# Fitting a minibinder to an Onchocerca CNOT1_HEAT domain-containing protein

The binder covers a mostly helical surface where a hydrophobic patch lies beside several charged side chains. That surface belongs to a CNOT1_HEAT domain-containing protein from Onchocerca, and the sequence shown may be just one domain of it.

Target: MQHSKLTGQNRAFVLSTVNRVLEHNQTPQDLDEQQALLIINLATQEMTLSKENDDWPQAACNVLVTLAKRSRFVGHVMEALLQKFPPGQISSPHRYIILTLANVAEHNAVGFVPFLTDILSRAISVLPHIKTDFYRYAWAHALRAFCESVREYVSASAMTKTENDKNGSGDNHIEDEQVKS

Starting binder: SEEEEQEEKDNLLLIKIVVRLAKLEKAVKKQGKGSKPLIKLIRLAMKAAIILIKGSKNAEKMMKILKKELKKVN

Predicted complex (target, then binder):
Amino acid sequence: MQHSKLTGQNRAFVLSTVNRVLEHNQTPQDLDEQQALLIINLATQEMTLSKENDDWPQAACNVLVTLAKRSRFVGHVMEALLQKFPPGQISSPHRYIILTLANVAEHNAVGFVPFLTDILSRAISVLPHIKTDFYRYAWAHALRAFCESVREYVSASAMTKTENDKNGSGDNHIEDEQVKS
Amino acid sequence: SEEEEQEEKDNLLLIKIVVRLAKLEKAVKKQGKGSKPLIKLIRLAMKAAIILIKGSKNAEKMMKILKKELKKVN
Repeated sequence: MQHSKLTGQNRAFVLSTVNRVLEHNQTPQDLDEQQALLIINLATQEMTLSKENDDWPQAACNVLVTLAKRSRFVGHVMEALLQKFPPGQISSPHRYIILTLANVAEHNAVGFVPFLTDILSRAISVLPHIKTDFYRYAWAHALRAFCESVREYVSASAMTKTENDKNGSGDNHIEDEQVKS
Repeated sequence: SEEEEQEEKDNLLLIKIVVRLAKLEKAVKKQGKGSKPLIKLIRLAMKAAIILIKGSKNAEKMMKILKKELKKVN
């Protein structure tokens, strides 16, 4: 018991420390791609080996999300997550795969949305077979995050267009009902 | 009974999501150009949410609410 608890706490500490280092090194050239791939694969493996009451897999999730915020690494993170959610299965992937997908959607919609069609296609096979309230809630939460990522993606395109329009002419001109000068 | 109340709350949130996605699809269709993959994605997301609602204990009640709300989008 105590050895297992201490090992889990050490894993959480190491993963949290890796996450803090990654957050402080925001420049794109600081992290070698091979080092990032190693971190991604280890974090994904560690989270899927976790037991129900382990608290260290959240640290693995946070590492993956931190890397996924960067356009350079989001594709690698998504591919690693999807290897743990292969097509054609009717059982849910591990709960932390569901959580991490939702968190990537929340923090990088632009990088996440290109994978969403594949995710939903796989989810279609799983959702009719969910029998526990725990997994119903997890999927409901994830679907909300996925849908919000689509809206954010569309809004980001519209925001770019609006910003260009403001550069072009009047500051107070609005399409809704701008009647004054 | 508490489990049924939580399930109903989850379903009402999913219904709101489906309605918002239906509005988004309509807006994307009005833009017209090159939006077919995005429209397919929106429809898949609605389908997934509906499947989850249909698997619930109160599915018939929730589907009636959903159909009523979707008519308002058109």

The 74-residue binder meets the target with two helices. Below, residues numbered above 100 are the target's, and all others are the binder's. All structures and binding outcomes here are computed predictions, not laboratory measurements. Each design applies its swaps to the reference, the best binder so far.

## Design 1

Problem: Consider Leu13Gln, in helix 1, where leucine rests against target Arg144. Does it raise, lower, or preserve predicted binding?

Solution: It raises it greatly, and this design becomes the reference. Gln13 keeps the packing and adds a hydrogen bond to Arg144, while Glu3 gains a backbone hydrogen bond with Tyr137. A neutral amide probably suits arginine's polar head better than a hydrocarbon does.

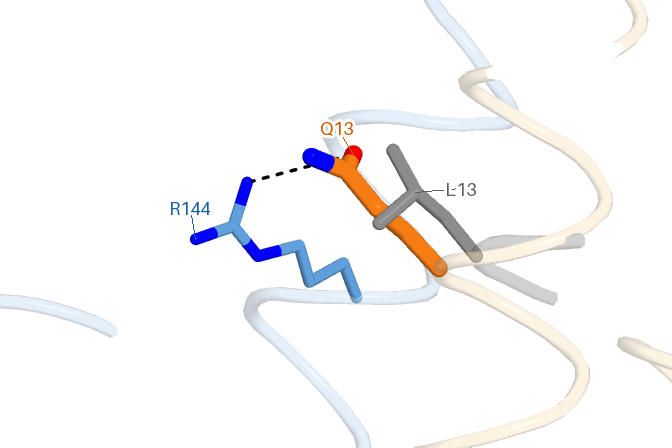
Leu13Gln beside Arg144, with the old side chain gray, the new one orange and target residues blue. Here and below, any dashes link polar atoms that lie close in one sampled model; the description keeps to bonds found in a majority of the models.

## Design 2

Problem: Asp10 in helix 1 contacts target Ala140, and loop residue Ser56 grazes Arg136. How does Asp10Met/Ser56Trp stack up against the reference on predicted binding?

Solution: Far behind it. Met10 reaches Tyr137 and Ala140, and Trp56 meets Asp133, Arg136 and Tyr137, but the binder shifts, losing backbone hydrogen bonds at Glu3 and Leu52. Added bulk may displace it, though neither swap can be singled out.

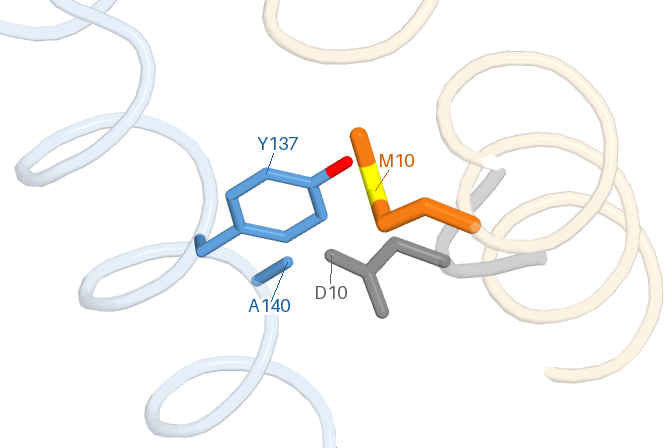
Asp10Met with target Tyr137 and Ala140.

## Design 3

Problem: In helix 2, Leu52 nestles among target Arg136, Trp139, Ala140 and Leu143, and both it and Gly55 form backbone hydrogen bonds with Arg136. What's the binding verdict on Leu52Ser/Gly55Ala?

Solution: Unfavorable: much weaker predicted binding. Ser52 touches only Leu127, although Ala55 keeps its bond and Lys57 gains a salt bridge to Asp133. Losing leucine's hydrophobic bulk is the likely cause, but Ala55 may contribute.

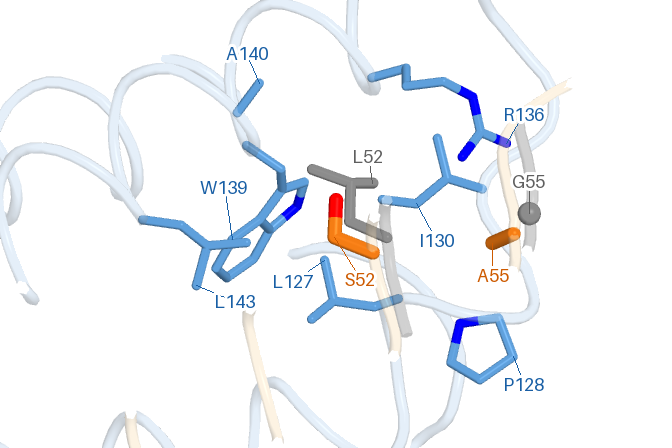
Leu52Ser/Gly55Ala among target Leu127, Arg136, Trp139, Ala140 and Leu143.

## Design 4

Problem: Consider Leu41Trp/Ala45Thr, in helix 2. Leu41 sits against target Leu116, Thr117 and Val150, while Ala45 brushes Leu120 and Cys147. Does predicted binding rise, fall, or hold?

Solution: It falls sharply. The binder cannot be placed reliably, so its new contacts are unknown. Two enlarged side chains may overcrowd this closely fitted patch.

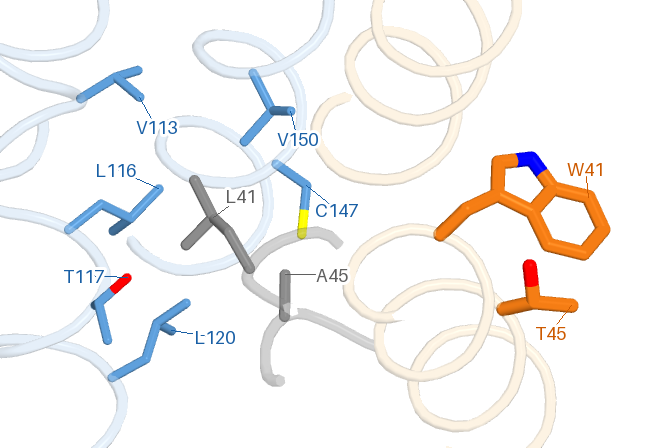
Leu41Trp/Ala45Thr laid onto the reference pose, near target Leu116, Thr117, Leu120, Cys147 and Val150.

## Design 5

Problem: In helix 1, Gln13 hydrogen-bonds to target Arg144, and Leu24 lies against Arg151 and Val154. How does Gln13Glu/Leu24Phe compare with the reference on modelled binding?

Solution: It trails by a wide margin. Despite its complementary charge, Glu13 hardly reaches Arg144, and Phe24 retains only Val154. Elsewhere, Ala48 gains Leu143 and Leu44 loses Ile124. Loosened contact with both arginines plausibly matters, but the swaps' effects cannot be separated.

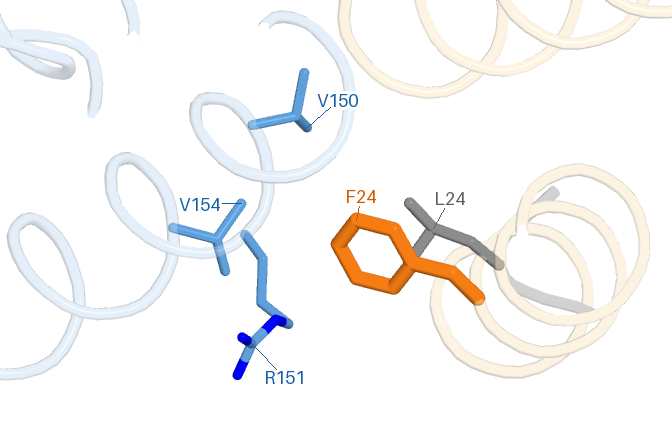
Leu24Phe with target Val150, Arg151 and Val154.

## Design 6

Problem: Leu44 in helix 2 spans target Thr117, Leu120 and Ile124. What's the verdict on Leu44Ala?

Solution: Unfavorable: binding is predicted to weaken greatly. Ala44 reaches only Leu120. Because this swap comes alone, it suggests that leucine's reach is needed to cover this largely hydrophobic stretch.

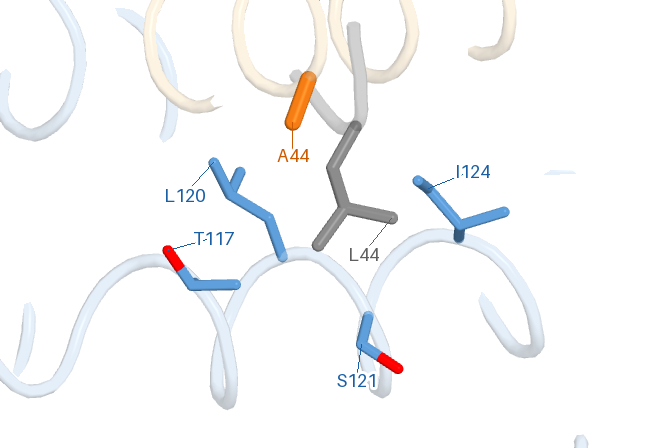
Leu44Ala facing target Thr117, Leu120 and Ile124.

## Design 7

Problem: Consider Gln31Met/Ala49Ser. Gln31 in helix 1 has no consistent target partner, and Ala49 in helix 2 skims Leu143. Does the pair raise, lower, or preserve predicted binding?

Solution: It raises it, and both swaps join Gln13 in the reference. Met31 also lacks a consistent partner, and Ser49 only grazes Leu143 and Cys147. These contacts explain neither the gain nor which swap supplies it.

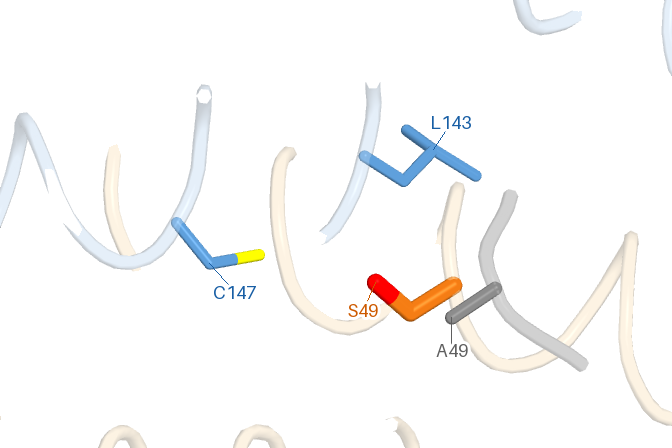
Ala49Ser near target Leu143 and Cys147.

## Design 8

Problem: Lys47 in helix 2 leans on target Ile124. How does Lys47Phe stack up against the reference on predicted binding?

Solution: Roughly level, so Lys47 stays. Phe47 also meets Ile124, suggesting that lysine's hydrocarbon stem already supplies the useful contact.

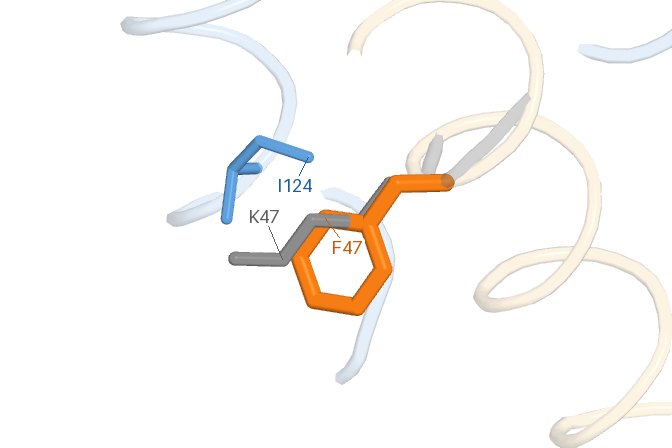
Lys47Phe beside target Ile124.

## Design 9

Problem: Early in helix 1, Glu3 touches target Asp133 and has a backbone hydrogen bond with Tyr137. Glu7 contacts Arg136, close to the like-charged Asp133. What's the verdict on Glu3Asp/Glu7Arg?

Solution: Indifferent: no real change in predicted binding, and neither swap is kept. Arg7 forms a salt bridge with Asp133. Asp3 adds a hydrogen bond to Tyr137 but brings its own negative charge near Asp133. These effects may cancel, or simply count for little.

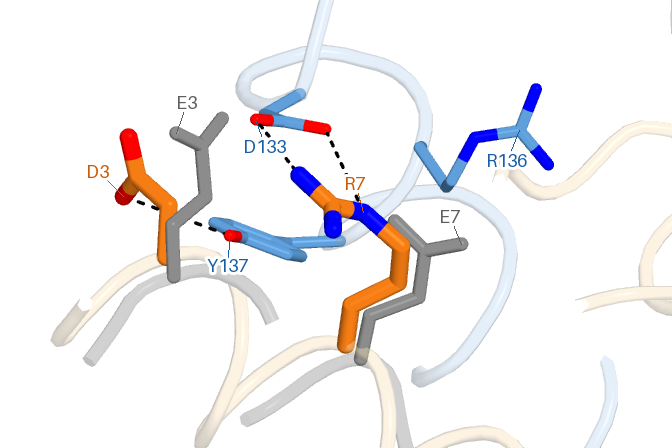
Glu3Asp/Glu7Arg with target Asp133, Arg136 and Tyr137.

## Design 10

Problem: Consider Gln6Asn, which shortens a helix 1 side chain lying on target Tyr137. Does predicted binding rise, fall, or hold?

Solution: It holds, and the reference stands. Asn6 makes no lasting contact, and Glu3 loses its bond with Tyr137, so both interactions appear dispensable.

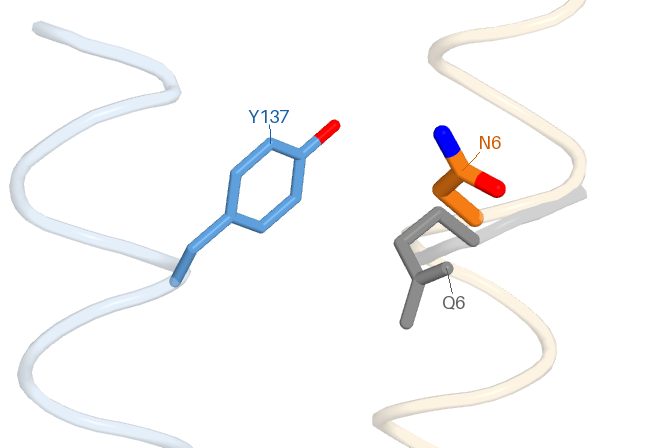
Gln6Asn near target Tyr137.

## Design 11

Problem: Leu52 contacts target Arg136, Trp139, Ala140 and Leu143. Where does Leu52Phe stand against the reference on computed binding?

Solution: About level, so leucine remains. Phe52 keeps those partners and the backbone bond, and adds Leu127. Glu7 and Ser56 gain polar interactions with Arg136, while Glu3 and Gly55 lose backbone bonds and Gln13 loses its packing. Either large hydrophobic residue seems able to fill this site.

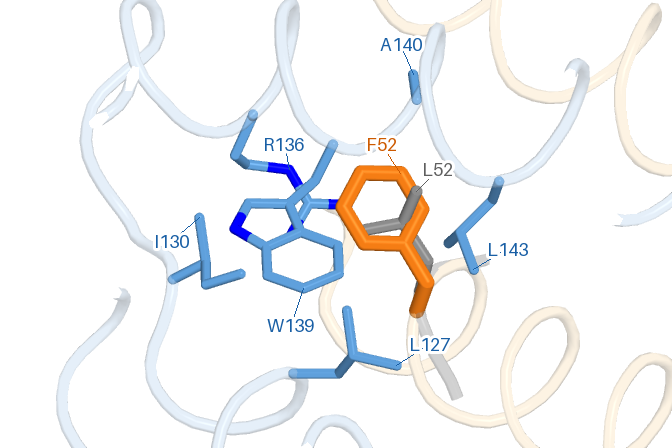
Leu52Phe among target Leu127, Arg136, Trp139, Ala140 and Leu143.

## Design 12

Problem: Leu52Ala puts a methyl group where leucine meets those same four target residues. What's the binding verdict?

Solution: Unfavorable: far weaker predicted binding. No dependable arrangement of the complex emerges. Together with the serine and phenylalanine designs, this points to a need for hydrophobic volume at position 52.

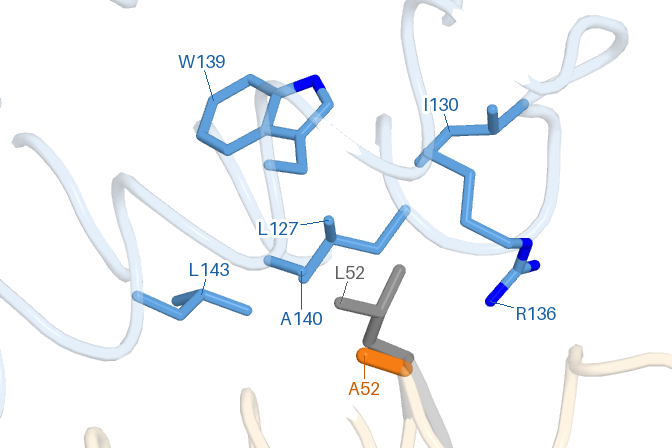
Leu52Ala laid onto the reference pose, near target Arg136, Trp139, Ala140 and Leu143.

## Design 13

Problem: Consider Gly55Asp/Ser56Glu, where helix 2 runs into a loop. Gly55 has a backbone hydrogen bond with target Arg136, which Ser56 lightly touches. Does the pair raise, lower, or preserve predicted binding?

Solution: It lowers it greatly, leaving the binder's placement uncertain. Acids might be expected to suit arginine, but this turn may depend on glycine's small size and backbone freedom. Either swap could be responsible.

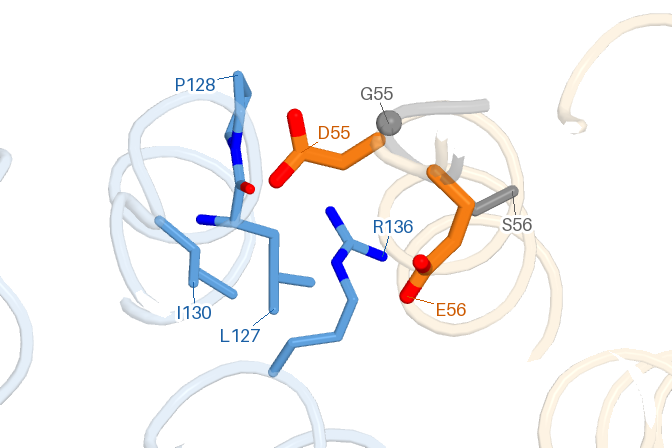
Gly55Asp/Ser56Glu laid onto the reference pose, near target Leu127, Pro128, Ile130 and Arg136.

## Design 14

Problem: Leu21 in helix 1 presses against target Cys147. How does Leu21Phe stack up against the reference on predicted binding?

Solution: Far behind it. Phe21 still meets Cys147, but Glu3 and Gln6 lose interactions with Tyr137, and Glu7 loses its packing against Arg136. The rigid ring may fit poorly and nudge the helix, with those distant losses as symptoms.

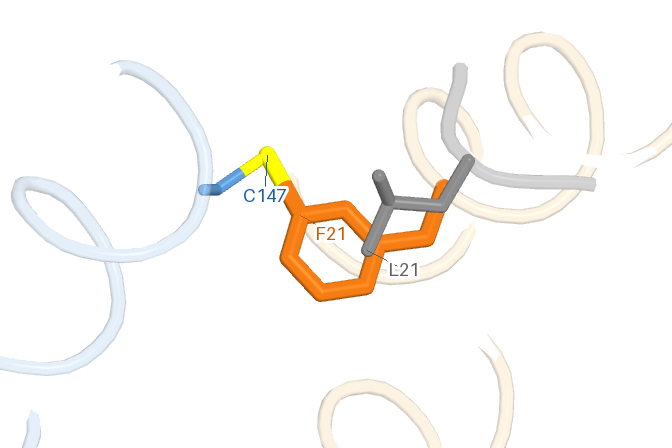
Leu21Phe beside target Cys147.

## Design 15

Problem: Glu7 lies against target Arg136, near the negative Asp133. What's the verdict on Glu7Tyr?

Solution: Indifferent: modelled binding hardly changes, and Glu7 stays. Tyr7 contacts both residues and hydrogen-bonds to Arg136. Asp10, Met31 and Leu38 gain contacts, while Glu3 and Gln6 lose theirs with Tyr137. Again, removing this charge brings no evident benefit, suggesting that the repulsion is mild.

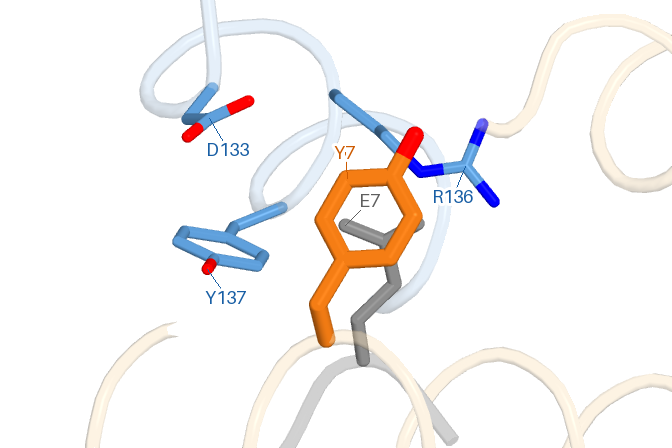
Glu7Tyr with target Asp133, Arg136 and Tyr137.

## Design 16

Problem: Consider Pro37Lys/Leu52Phe, in helix 2. Pro37 has no regular target contact, while Leu52 occupies the site beside Trp139. Does predicted binding rise, fall, or hold?

Solution: It holds, and neither swap is carried forward. Phe52 makes the same contacts as in design 11, and Lys37 finds no steady partner, so the swap at 37 appears neutral.

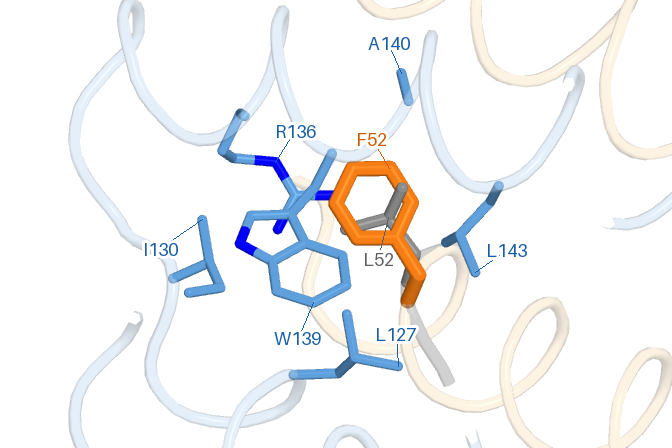
Leu52Phe with target Leu127, Arg136, Trp139, Ala140 and Leu143.

## Design 17

Problem: Glu3 touches target Asp133 and shares a backbone hydrogen bond with Tyr137. How does Glu3Met compare with the reference on predicted binding?

Solution: Roughly level, so Glu3 stays. Met3 retains both interactions and adds packing against Tyr137, while Gln13 loses its packing against Arg144. Side-chain identity seems to matter little at this end of the helix.

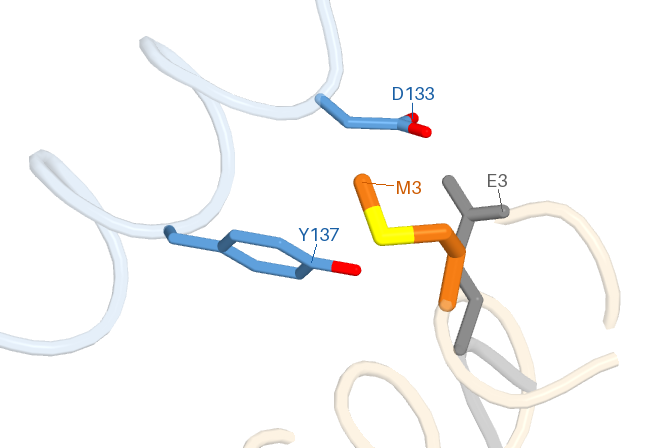
Glu3Met beside target Asp133 and Tyr137.

## Design 18

Problem: Leu41 contacts target Leu116, Thr117 and Val150. What's the verdict on Leu41Ile?

Solution: Indifferent: predicted binding is much the same, and Leu41 stays. Ile41 keeps only Leu116, Lys40 picks up Thr117, and Leu44 loses Ile124. A hydrophobic residue of equal size is apparently accommodated through small adjustments.

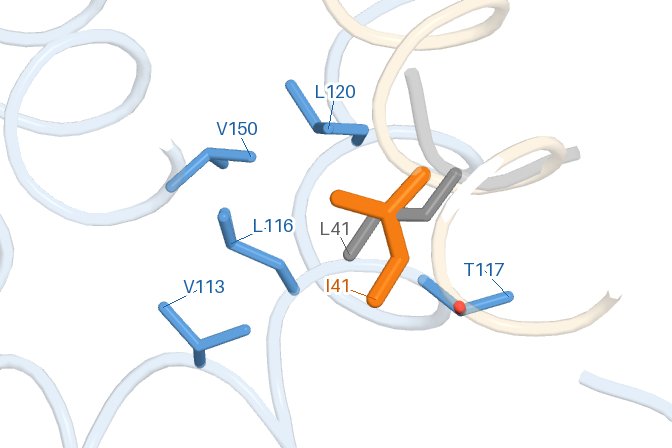
Leu41Ile near target Leu116, Thr117 and Val150.

## What this target wants

The overall best is design 7, which carries Leu13Gln/Gln31Met/Ala49Ser and is predicted to bind far better than the starting binder.

Final binder: SEEEEQEEKDNLQLIKIVVRLAKLEKAVKKMGKGSKPLIKLIRLAMKASIILIKGSKNAEKMMKILKKELKKVN

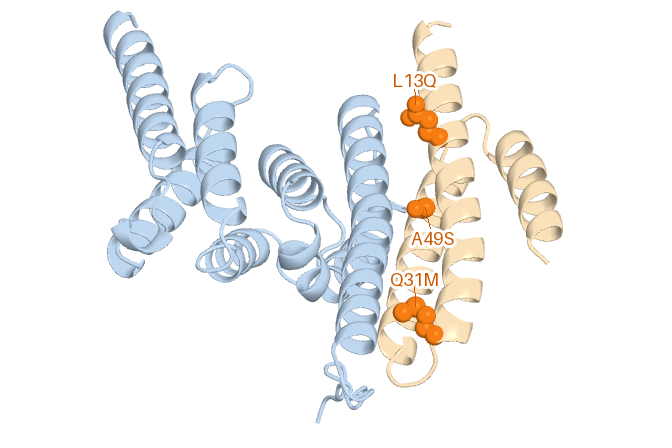
The final complex, with the target pale blue, the binder pale orange and side chains that differ from the start as orange spheres.

The predictions favor a hydrophobic face with closely matched side-chain sizes. Position 52 needs bulk, leucine or phenylalanine, against target Trp139, Ala140 and Leu143. Leucine is preferred to alanine at 44 and to phenylalanine at 21, while 41 accepts leucine or isoleucine. Leu14, Ile17 and Ile51 extend this face but remain untested.

Among polar contacts, the predictions favor neutral glutamine at 13, hydrogen-bonded to target Arg144. Met31 and Ser49 help as a pair, for unclear reasons. Positions 3, 6, 7, 37 and 47 tolerate the swaps tried without benefiting, so an extra contact need not improve predicted binding.

The predictions argue against shrinking 44 or 52 and against enlarging 21. On the less specific evidence of paired swaps, they also disfavor added bulk at 41 and 45 or at 10 and 56, Glu13 combined with Phe24, and acids replacing Gly55 and Ser56.